An aspartate on a surface loop of 2-iminobutanoate/2-iminopropanoate deaminase from Hyphomicrobiales was the most distinctive residue of the site studied here. In the starting complex with a nanobody, its carboxylate was surrounded by an arginine, a lysine, a phenylalanine and another aspartate, all from the binder. The structures and binding effects described below were all computed, and none was measured.

The target sequence was: MREVMSHKNGPVKFYSDVVKAKGTFLFLAGQVAQHADGSWAEGFEAQTELALTNLKKTLDLAGATIDDIVKVSVFMSDTRYGDIFNRIYGRVFTENKPVRTRIQCGLLAPECLIEIDVIAVVDSE

The starting nanobody sequence was: EVQLVESGGGLVQTGDSLRLSCAASGSISDIDSTAWFRQAPGKQRELVARVFNDGRTRYADFAKVRFTISRDTAKQTVYLQMSSLRPEDTAVYYCAVDPGLTKYWGQGTQVTVSS

The two are predicted to dock like this:
Amino acid sequence: MREVMSHKNGPVKFYSDVVKAKGTFLFLAGQVAQHADGSWAEGFEAQTELALTNLKKTLDLAGATIDDIVKVSVFMSDTRYGDIFNRIYGRVFTENKPVRTRIQCGLLAPECLIEIDVIAVVDSE
Amino acid sequence: EVQLVESGGGLVQTGDSLRLSCAASGSISDIDSTAWFRQAPGKQRELVARVFNDGRTRYADFAKVRFTISRDTAKQTVYLQMSSLRPEDTAVYYCAVDPGLTKYWGQGTQVTVSS
Repeated sequence: MREVMSHKNGPVKFYSDVVKAKGTFLFLAGQVAQHADGSWAEGFEAQTELALTNLKKTLDLAGATIDDIVKVSVFMSDTRYGDIFNRIYGRVFTENKPVRTRIQCGLLAPECLIEIDVIAVVDSE
Repeated sequence: EVQLVESGGGLVQTGDSLRLSCAASGSISDIDSTAWFRQAPGKQRELVARVFNDGRTRYADFAKVRFTISRDTAKQTVYLQMSSLRPEDTAVYYCAVDPGLTKYWGQGTQVTVSS
């Protein structure tokens, strides 16, 4: 179903260099740190955890889990958040890690510090 | 903290059946799903089957016909019934749960299928 690949002589990383996958592709909308009532988690660490929790809930709509993610794109408001993000991320993505891109950019809500966009692949049916 | 103990592995012959058990203990009040994974030597760990709290199940393509995942909520135990075993099913089988964002793994149980 899926195979992860990385360069042999590099450091241990939070991501794989390539993920090869076959199955049904799931394209998710970007996940932000809003509660169901529209309020925002406060602070980058809390927002990262809630965005990941919302990601897990959205995956569940299609019967998928975090383990099915093949690619993660992360948009964060400040480069100084990188290490905090990796600490949380590394607890969630441990084995057969997805490929990953992270950038600093403006986000479209003033409260929003992070948005997470993923692609997942599941077995047919 | 959650602890998972797999059992039921062993050496069997092609065509045999085997039932694996995953017993959970500790604070597991908010488990969303329980899954079986396997890892053959030199291979990546792969999903075998998953059961969600609401009873939905999901199977890898290789497992859809031959394996059945089930749950006994009273015993906090998840089972993997494996039928028509083949040499390519030889692997260490792990159970996993991920309450919230934290994933917990068992230590694994070896299944070896001889021809």

That aspartate, target D67, formed salt bridges with binder R50 in CDR2 and K103 in CDR3. The CDR2 arginines R56 and R58 paired with target D60 and D68, respectively, while the CDR3 backbone hydrogen-bonded to target K56. Each trial introduced mutations into the working design, the best sequence up to that point, and was compared with it. Only advantageous variants were carried forward.

Trial 1 combined D32G in CDR1 with R50Y in CDR2 and was predicted to be tolerated. The tyrosine gave up the salt bridge to target D67, but hydrogen-bonded to and packed against both D67 and T65. Glycine removed a glancing contact with target K56, which now paired with binder D98, and D98 no longer lay close to target D67. These gains may have offset the lost bridge. The starting sequence remained the working design.

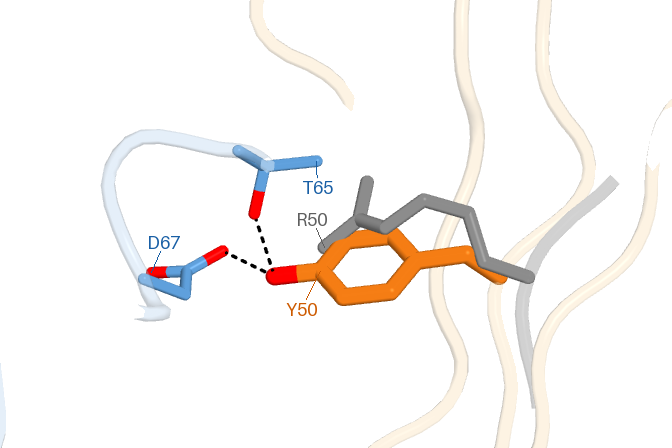
R50Y is shown beside target T65 and D67, with the old side chain in gray, the new one in orange and target residues in blue. Dashes in these pictures mark polar contacts in a single prediction; some don't hold up in repeat predictions, and the text doesn't count them.

In trial 2, the CDR2 mutation R56P was predicted to be damaging. The arginine had engaged target D60, on a helix, through a salt bridge and a hydrogen bond to its backbone. Proline, which has neither the charge nor the reach, made no lasting contact, and this probably explained the decline.

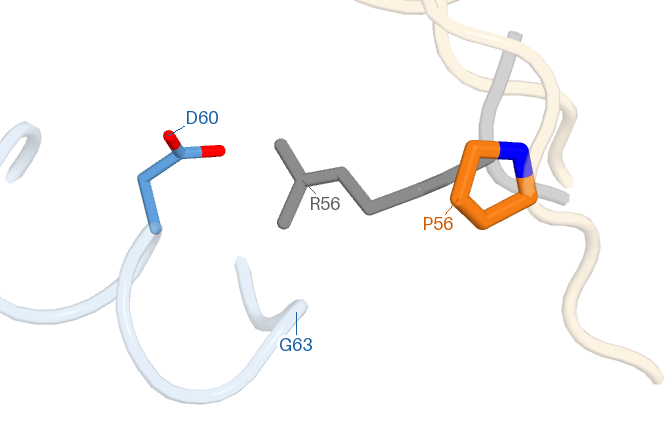
R56P is shown with target D60 and G63.

F52W, in trial 3, was predicted to be tolerated, with no appreciable change. The CDR2 phenylalanine had rested against target loop residues G63 and T65, whereas tryptophan kept only the G63 contact. The larger ring apparently fitted without adding anything, and it was not retained.

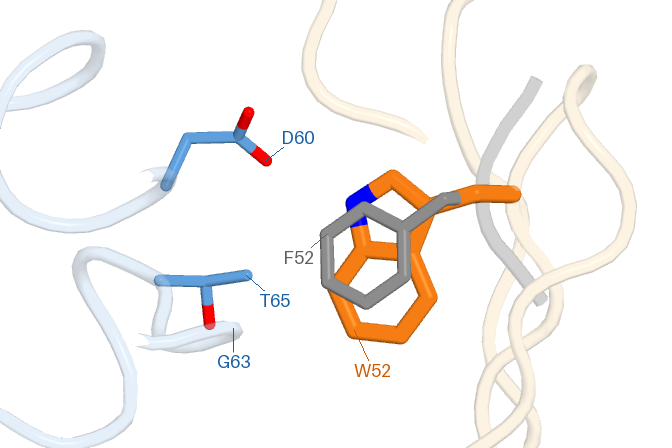
F52W is shown with target D60, G63 and T65.

Trial 4 paired R50H with K103D and was predicted to be severely damaging. Both original residues had formed salt bridges with target D67, and the variant could not be placed reliably on the target. Histidine is short and mostly neutral, and aspartate would repel D67, so a loss of charge complementarity was the likely cause, although neither mutation was isolated.

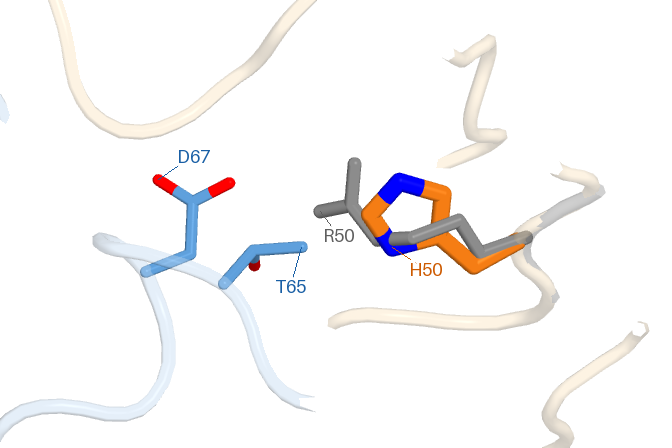
R50H is shown near target T65 and D67, with the variant superimposed on the earlier design's pose.

The CDR3 mutation D98S, in trial 5, was predicted to be advantageous and entered the working design. Serine preserved the backbone hydrogen bond to target K56 while removing a negative charge from beside target D67. Relief of that repulsion was a plausible explanation, at least in this version of the loop.

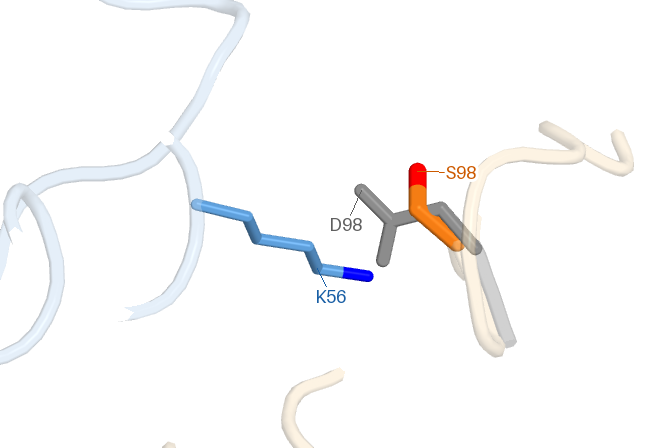
D98S is shown with target K56.

Trial 6 introduced N53R in CDR2 with the reversion S98D, a combination predicted to be damaging. Position 53 made no persistent contact as either residue. The aspartate again lay near target D67, binder F37 lost its packing on that residue, and binder D32 settled against target K56. Renewed repulsion may have contributed, but an effect of N53R could not be excluded.

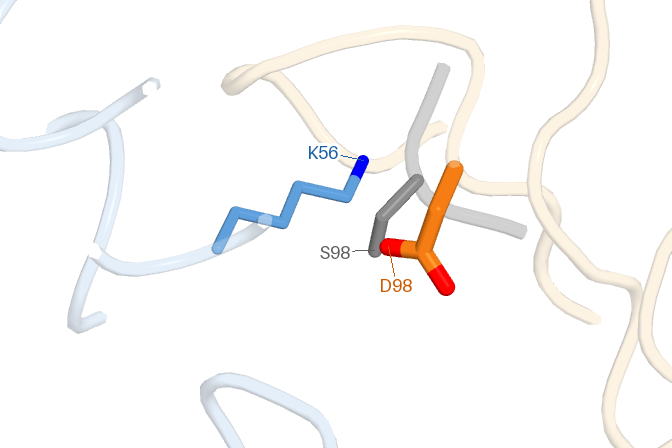
S98D is shown with target K56.

R56H and R58Y together, in trial 7, were predicted to be highly damaging. Binder R56 had paired with target D60, while binder R58 had bridged to target D68, hydrogen-bonded to the G63 backbone and packed against V122. Without these arginines no dependable binding mode emerged, suggesting that largely neutral rings could not replace both cations on this acidic surface.

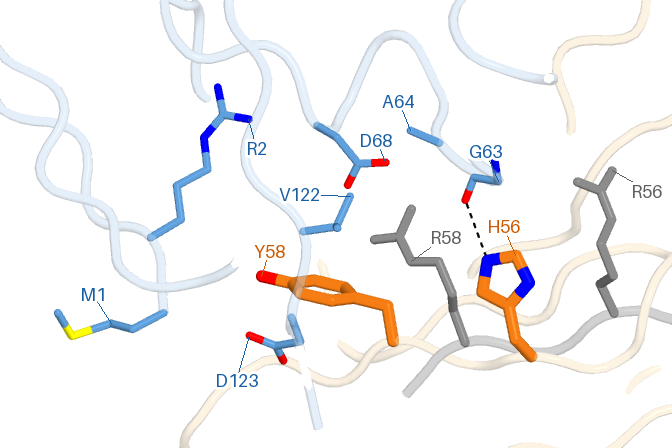
R58Y and R56H are shown with target residues including G63, D68, V122 and D123.

For trial 8, F52W was combined with R58Y, and the result was predicted to be severely damaging. The binder's position became uncertain, leaving no way to confirm the earlier contacts with target G63, T65, D68 and V122. Because F52W alone had been tolerated in the starting sequence, the loss of binder R58 was the more probable cause.

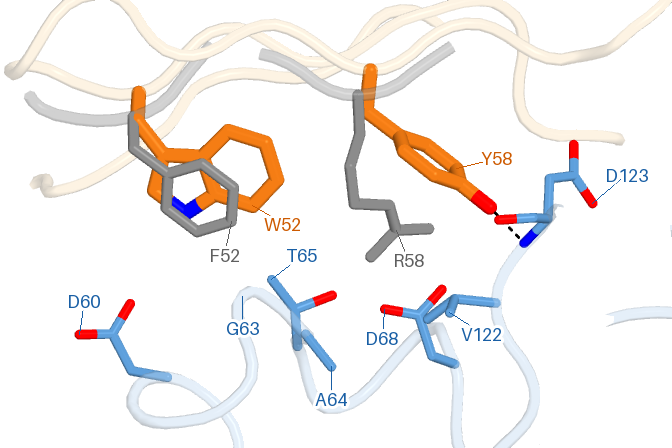
R58Y and F52W are shown with target residues including G63, T65, D68 and V122.

Trial 9, comprising D32A and R56K, was predicted to be strongly damaging. In the working design, binder D32 formed a salt bridge with target K56, which alanine could not maintain. Lysine kept the charge of binder R56 yet failed to hold target D60, perhaps because it lacks arginine's reach and broad hydrogen-bonding group. Packing of binder F37 on target D67 and binder F52 on target G63 also disappeared. The damage could not be apportioned between the mutations.

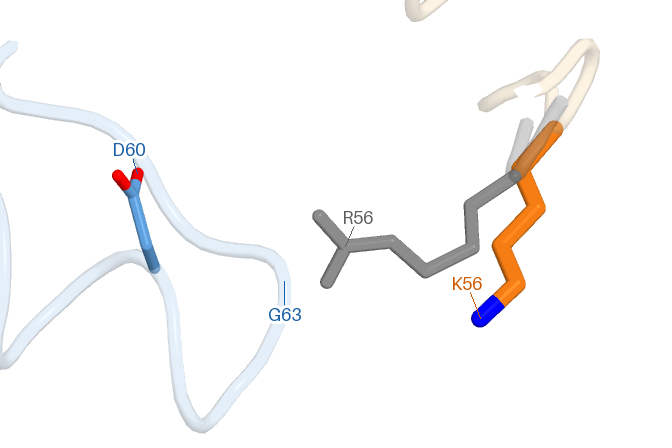
R56K is shown with target D60 and G63.

In trial 10, F52L with S98Y was predicted to be highly damaging. Leucine still touched target G63 but lost T65. Tyrosine retained the backbone bond to target K56 and added a hydrogen bond and packing with D67, while binder W105 gained a hydrogen bond to target E95. These mostly favorable-looking changes did not explain so large a decline.

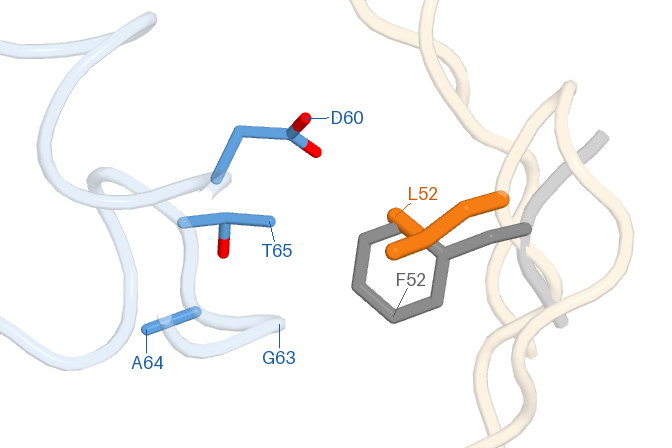
F52L is shown with target D60, G63, A64 and T65.

R50K alone, in trial 11, was predicted to be damaging. Lysine reproduced the arginine's hydrogen bond and packing with target T65 and its salt bridge with D67. Elsewhere, however, binder D32 lost its bridge to target K56, so the substitution may have subtly altered how the binder sat.

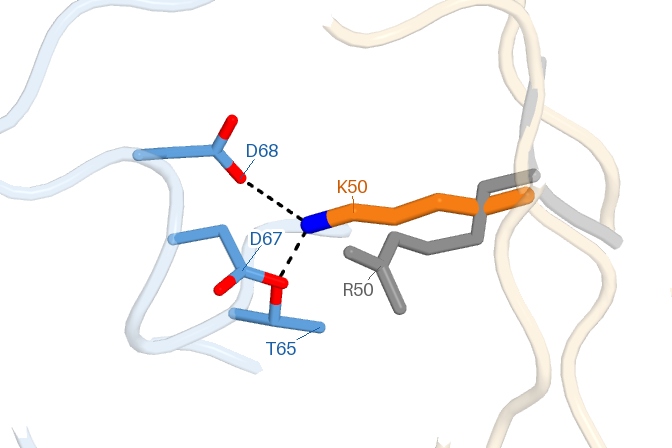
R50K is shown with target T65, D67 and D68.

Trial 12 brought together D32E and S98G and was predicted to be severely damaging. Both positions had engaged target K56, through a salt bridge and a backbone hydrogen bond, respectively, and the variant yielded no trustworthy arrangement of the complex. A longer acid might have fitted poorly, or glycine might have loosened CDR3, but neither possibility was tested separately.

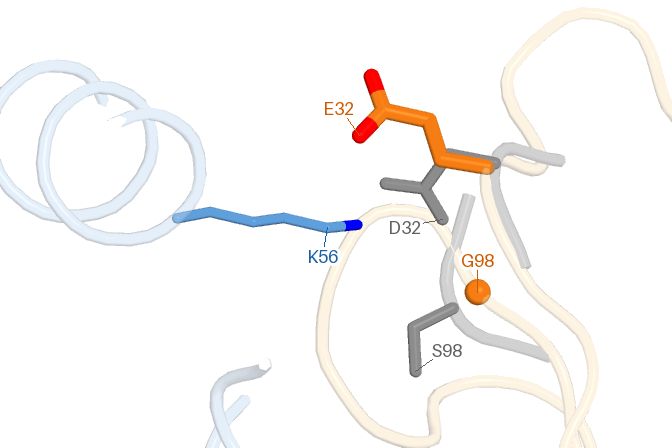
D32E and S98G are shown near target K56, with the variant superimposed on the earlier design's pose.

The CDR2 mutation Y59T, in trial 13, was predicted to be tolerated and left the working design unchanged. Tyrosine and threonine each only grazed target D123, which suggested that this side chain contributed little to the interface.

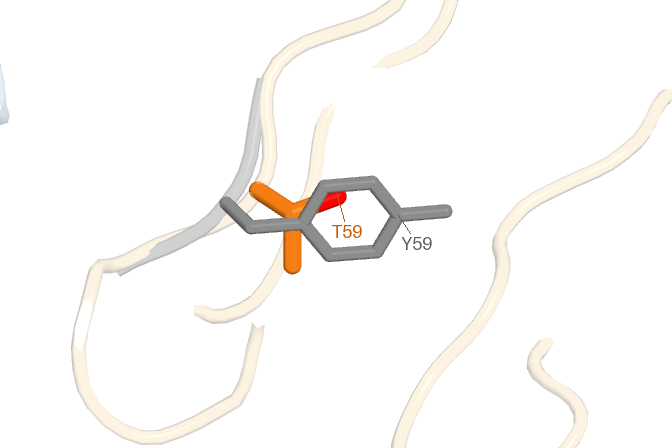
Y59T is shown with no target residue near enough to be drawn.

In trial 14, R56S and the CDR3 mutation L101Y were jointly predicted to be strongly damaging. Serine lost hold of target D60. Leucine had lain against target helix residues E49, L52 and V92, and tyrosine kept E49 and L52 but lost V92. The binder also shifted, breaking its F37 packing, R50 hydrogen bond and F52 packing with target D67, T65 and G63, respectively. The missing arginine, the bulkier ring or both may have displaced it.

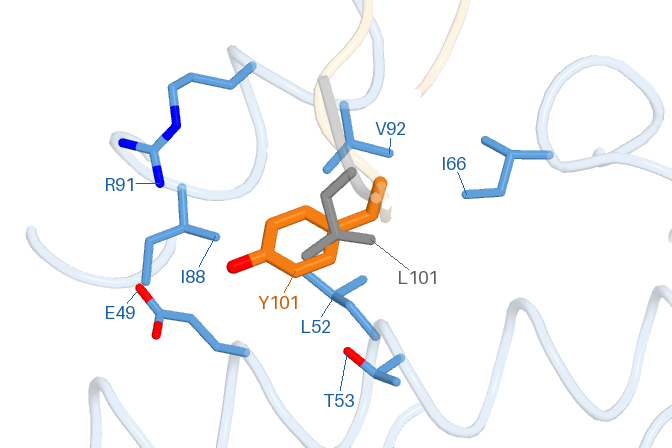
L101Y is shown with target residues including E49, L52 and V92.

Trial 15 combined I28T in CDR1 with P99E in CDR3 and was predicted to be advantageous, so both joined S98 in the working design. Position 28 had no stable target contact before or after, and position 99 only brushed target K56. Binder D61 gained a hydrogen bond to the backbone of target S124, whereas binder F37 and R58 lost their packing on target D67 and V122, and binder S98 lost its backbone bond to target K56. The contacts did not account for the improvement.

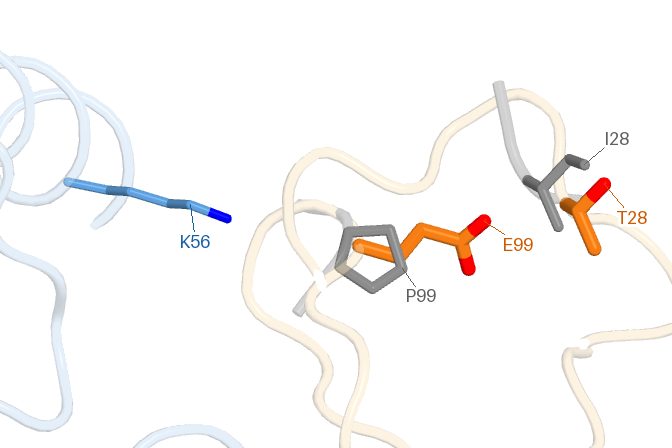
P99E and I28T are shown with target K56.

R56P with K103W, in trial 16, was predicted to be severely damaging. The mutations removed cations that had paired with target D60 and D67, and the binder could no longer be positioned with any certainty. R56P alone had been less harmful in an earlier background, suggesting an additional cost from replacing binder K103.

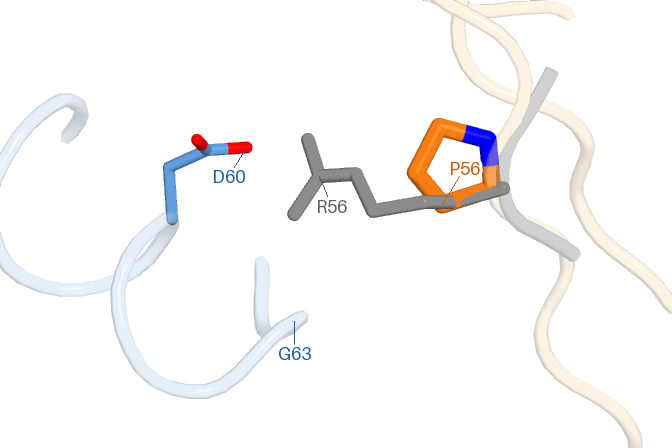
R56P is shown near target D60 and G63, with the variant superimposed on the earlier design's pose.

Trial 17 paired R56E with L101Y and was predicted to be highly damaging. Glutamate reversed the charge facing target D60 and made no sustained contact. Tyrosine kept the leucine's packing on target L52 and V92 and added I66. In the framework, binder R45 gained contact with target E95, but binder D61 lost its bonds and packing at target D123 and S124. Charge reversal was a likely contributor, although the tyrosine's own effect remained unknown.

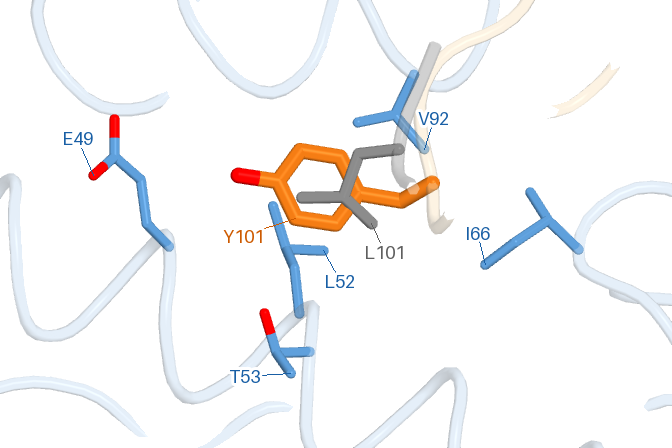
L101Y is shown with target E49, L52, T53, I66 and V92.

In trial 18, R50K was introduced into the updated working design and was predicted to be damaging. Lysine preserved the packing on target T65 and the salt bridge with D67, and even made a hydrogen bond to T65 that arginine lacked in this background. The contacts therefore left the repeated preference for arginine unexplained.

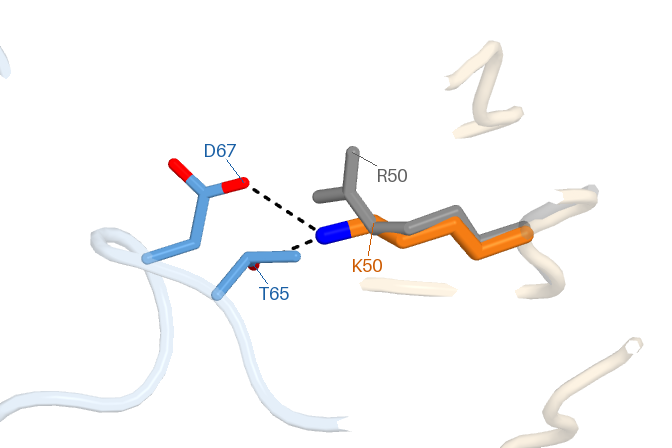
R50K is shown with target T65 and D67.

S98D and E99V, in trial 19, were together predicted to be advantageous and were carried forward. Serine had only skimmed target K56, and its replacement returned a negative charge to the vicinity of target D67. Valine, like glutamate, scarcely reached target K56, but binder D32 gained packing against that lysine. Removing the neighboring acid may have made D98 easier to accommodate, though the contributions were not separated.

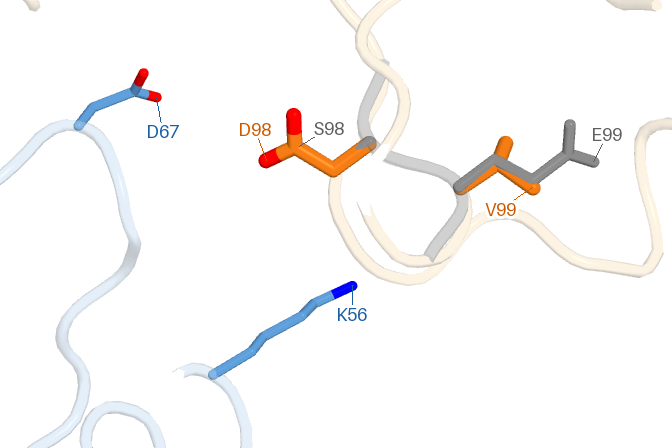
S98D and E99V are shown with target K56 and D67.

The best design overall was the product of trial 19: EVQLVESGGGLVQTGDSLRLSCAASGSTSDIDSTAWFRQAPGKQRELVARVFNDGRTRYADFAKVRFTISRDTAKQTVYLQMSSLRPEDTAVYYCAVDVGLTKYWGQGTQVTVSS

It differed from the start only by I28T and P99V, since position 98 had returned to aspartate. Its interface was modelled with confidence, and its predicted binding was far better than that of the starting nanobody. Neither new side chain made a substantial target contact, so the benefit may have been indirect, perhaps through loop conformation and the closer engagement of binder D32 with target K56.

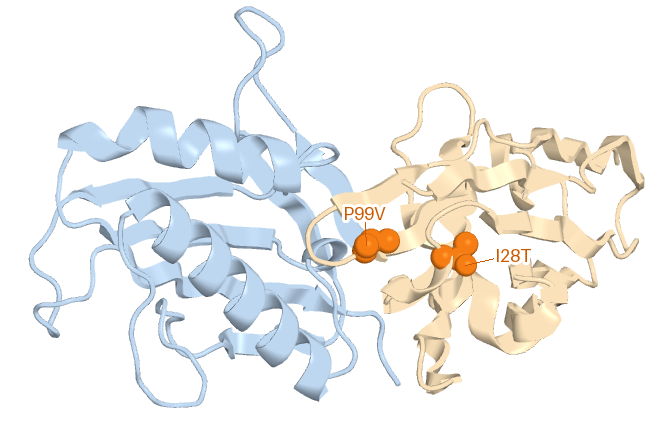
The whole final complex is shown with the target in pale blue, the binder in pale orange and side chains that differ from the start as orange spheres.

Taken together, the predictions favored a binder that met the target's acidic patch with long, positively charged side chains: binder R56 for target D60, R58 for D68, and R50 and K103 for D67. Charge alone was insufficient at position 50, where lysine was inferior to arginine, while tyrosine was tolerated alongside D32G. Around this core, the favored design offered D32 and the G100 backbone to target K56, an aromatic ring at position 52 to target G63 and T65, and L101 to target L52 and V92. Framework residues Q44, R45, D61 and K64 added contacts but were never varied. The predictions disfavored every variant that replaced binder R56, R58, L101 or K103, although only R56 was changed alone. They favored keeping those side chains and making adjustments at binder positions 28, 98 and 99, with the adjacent CDR3 positions judged as a pair.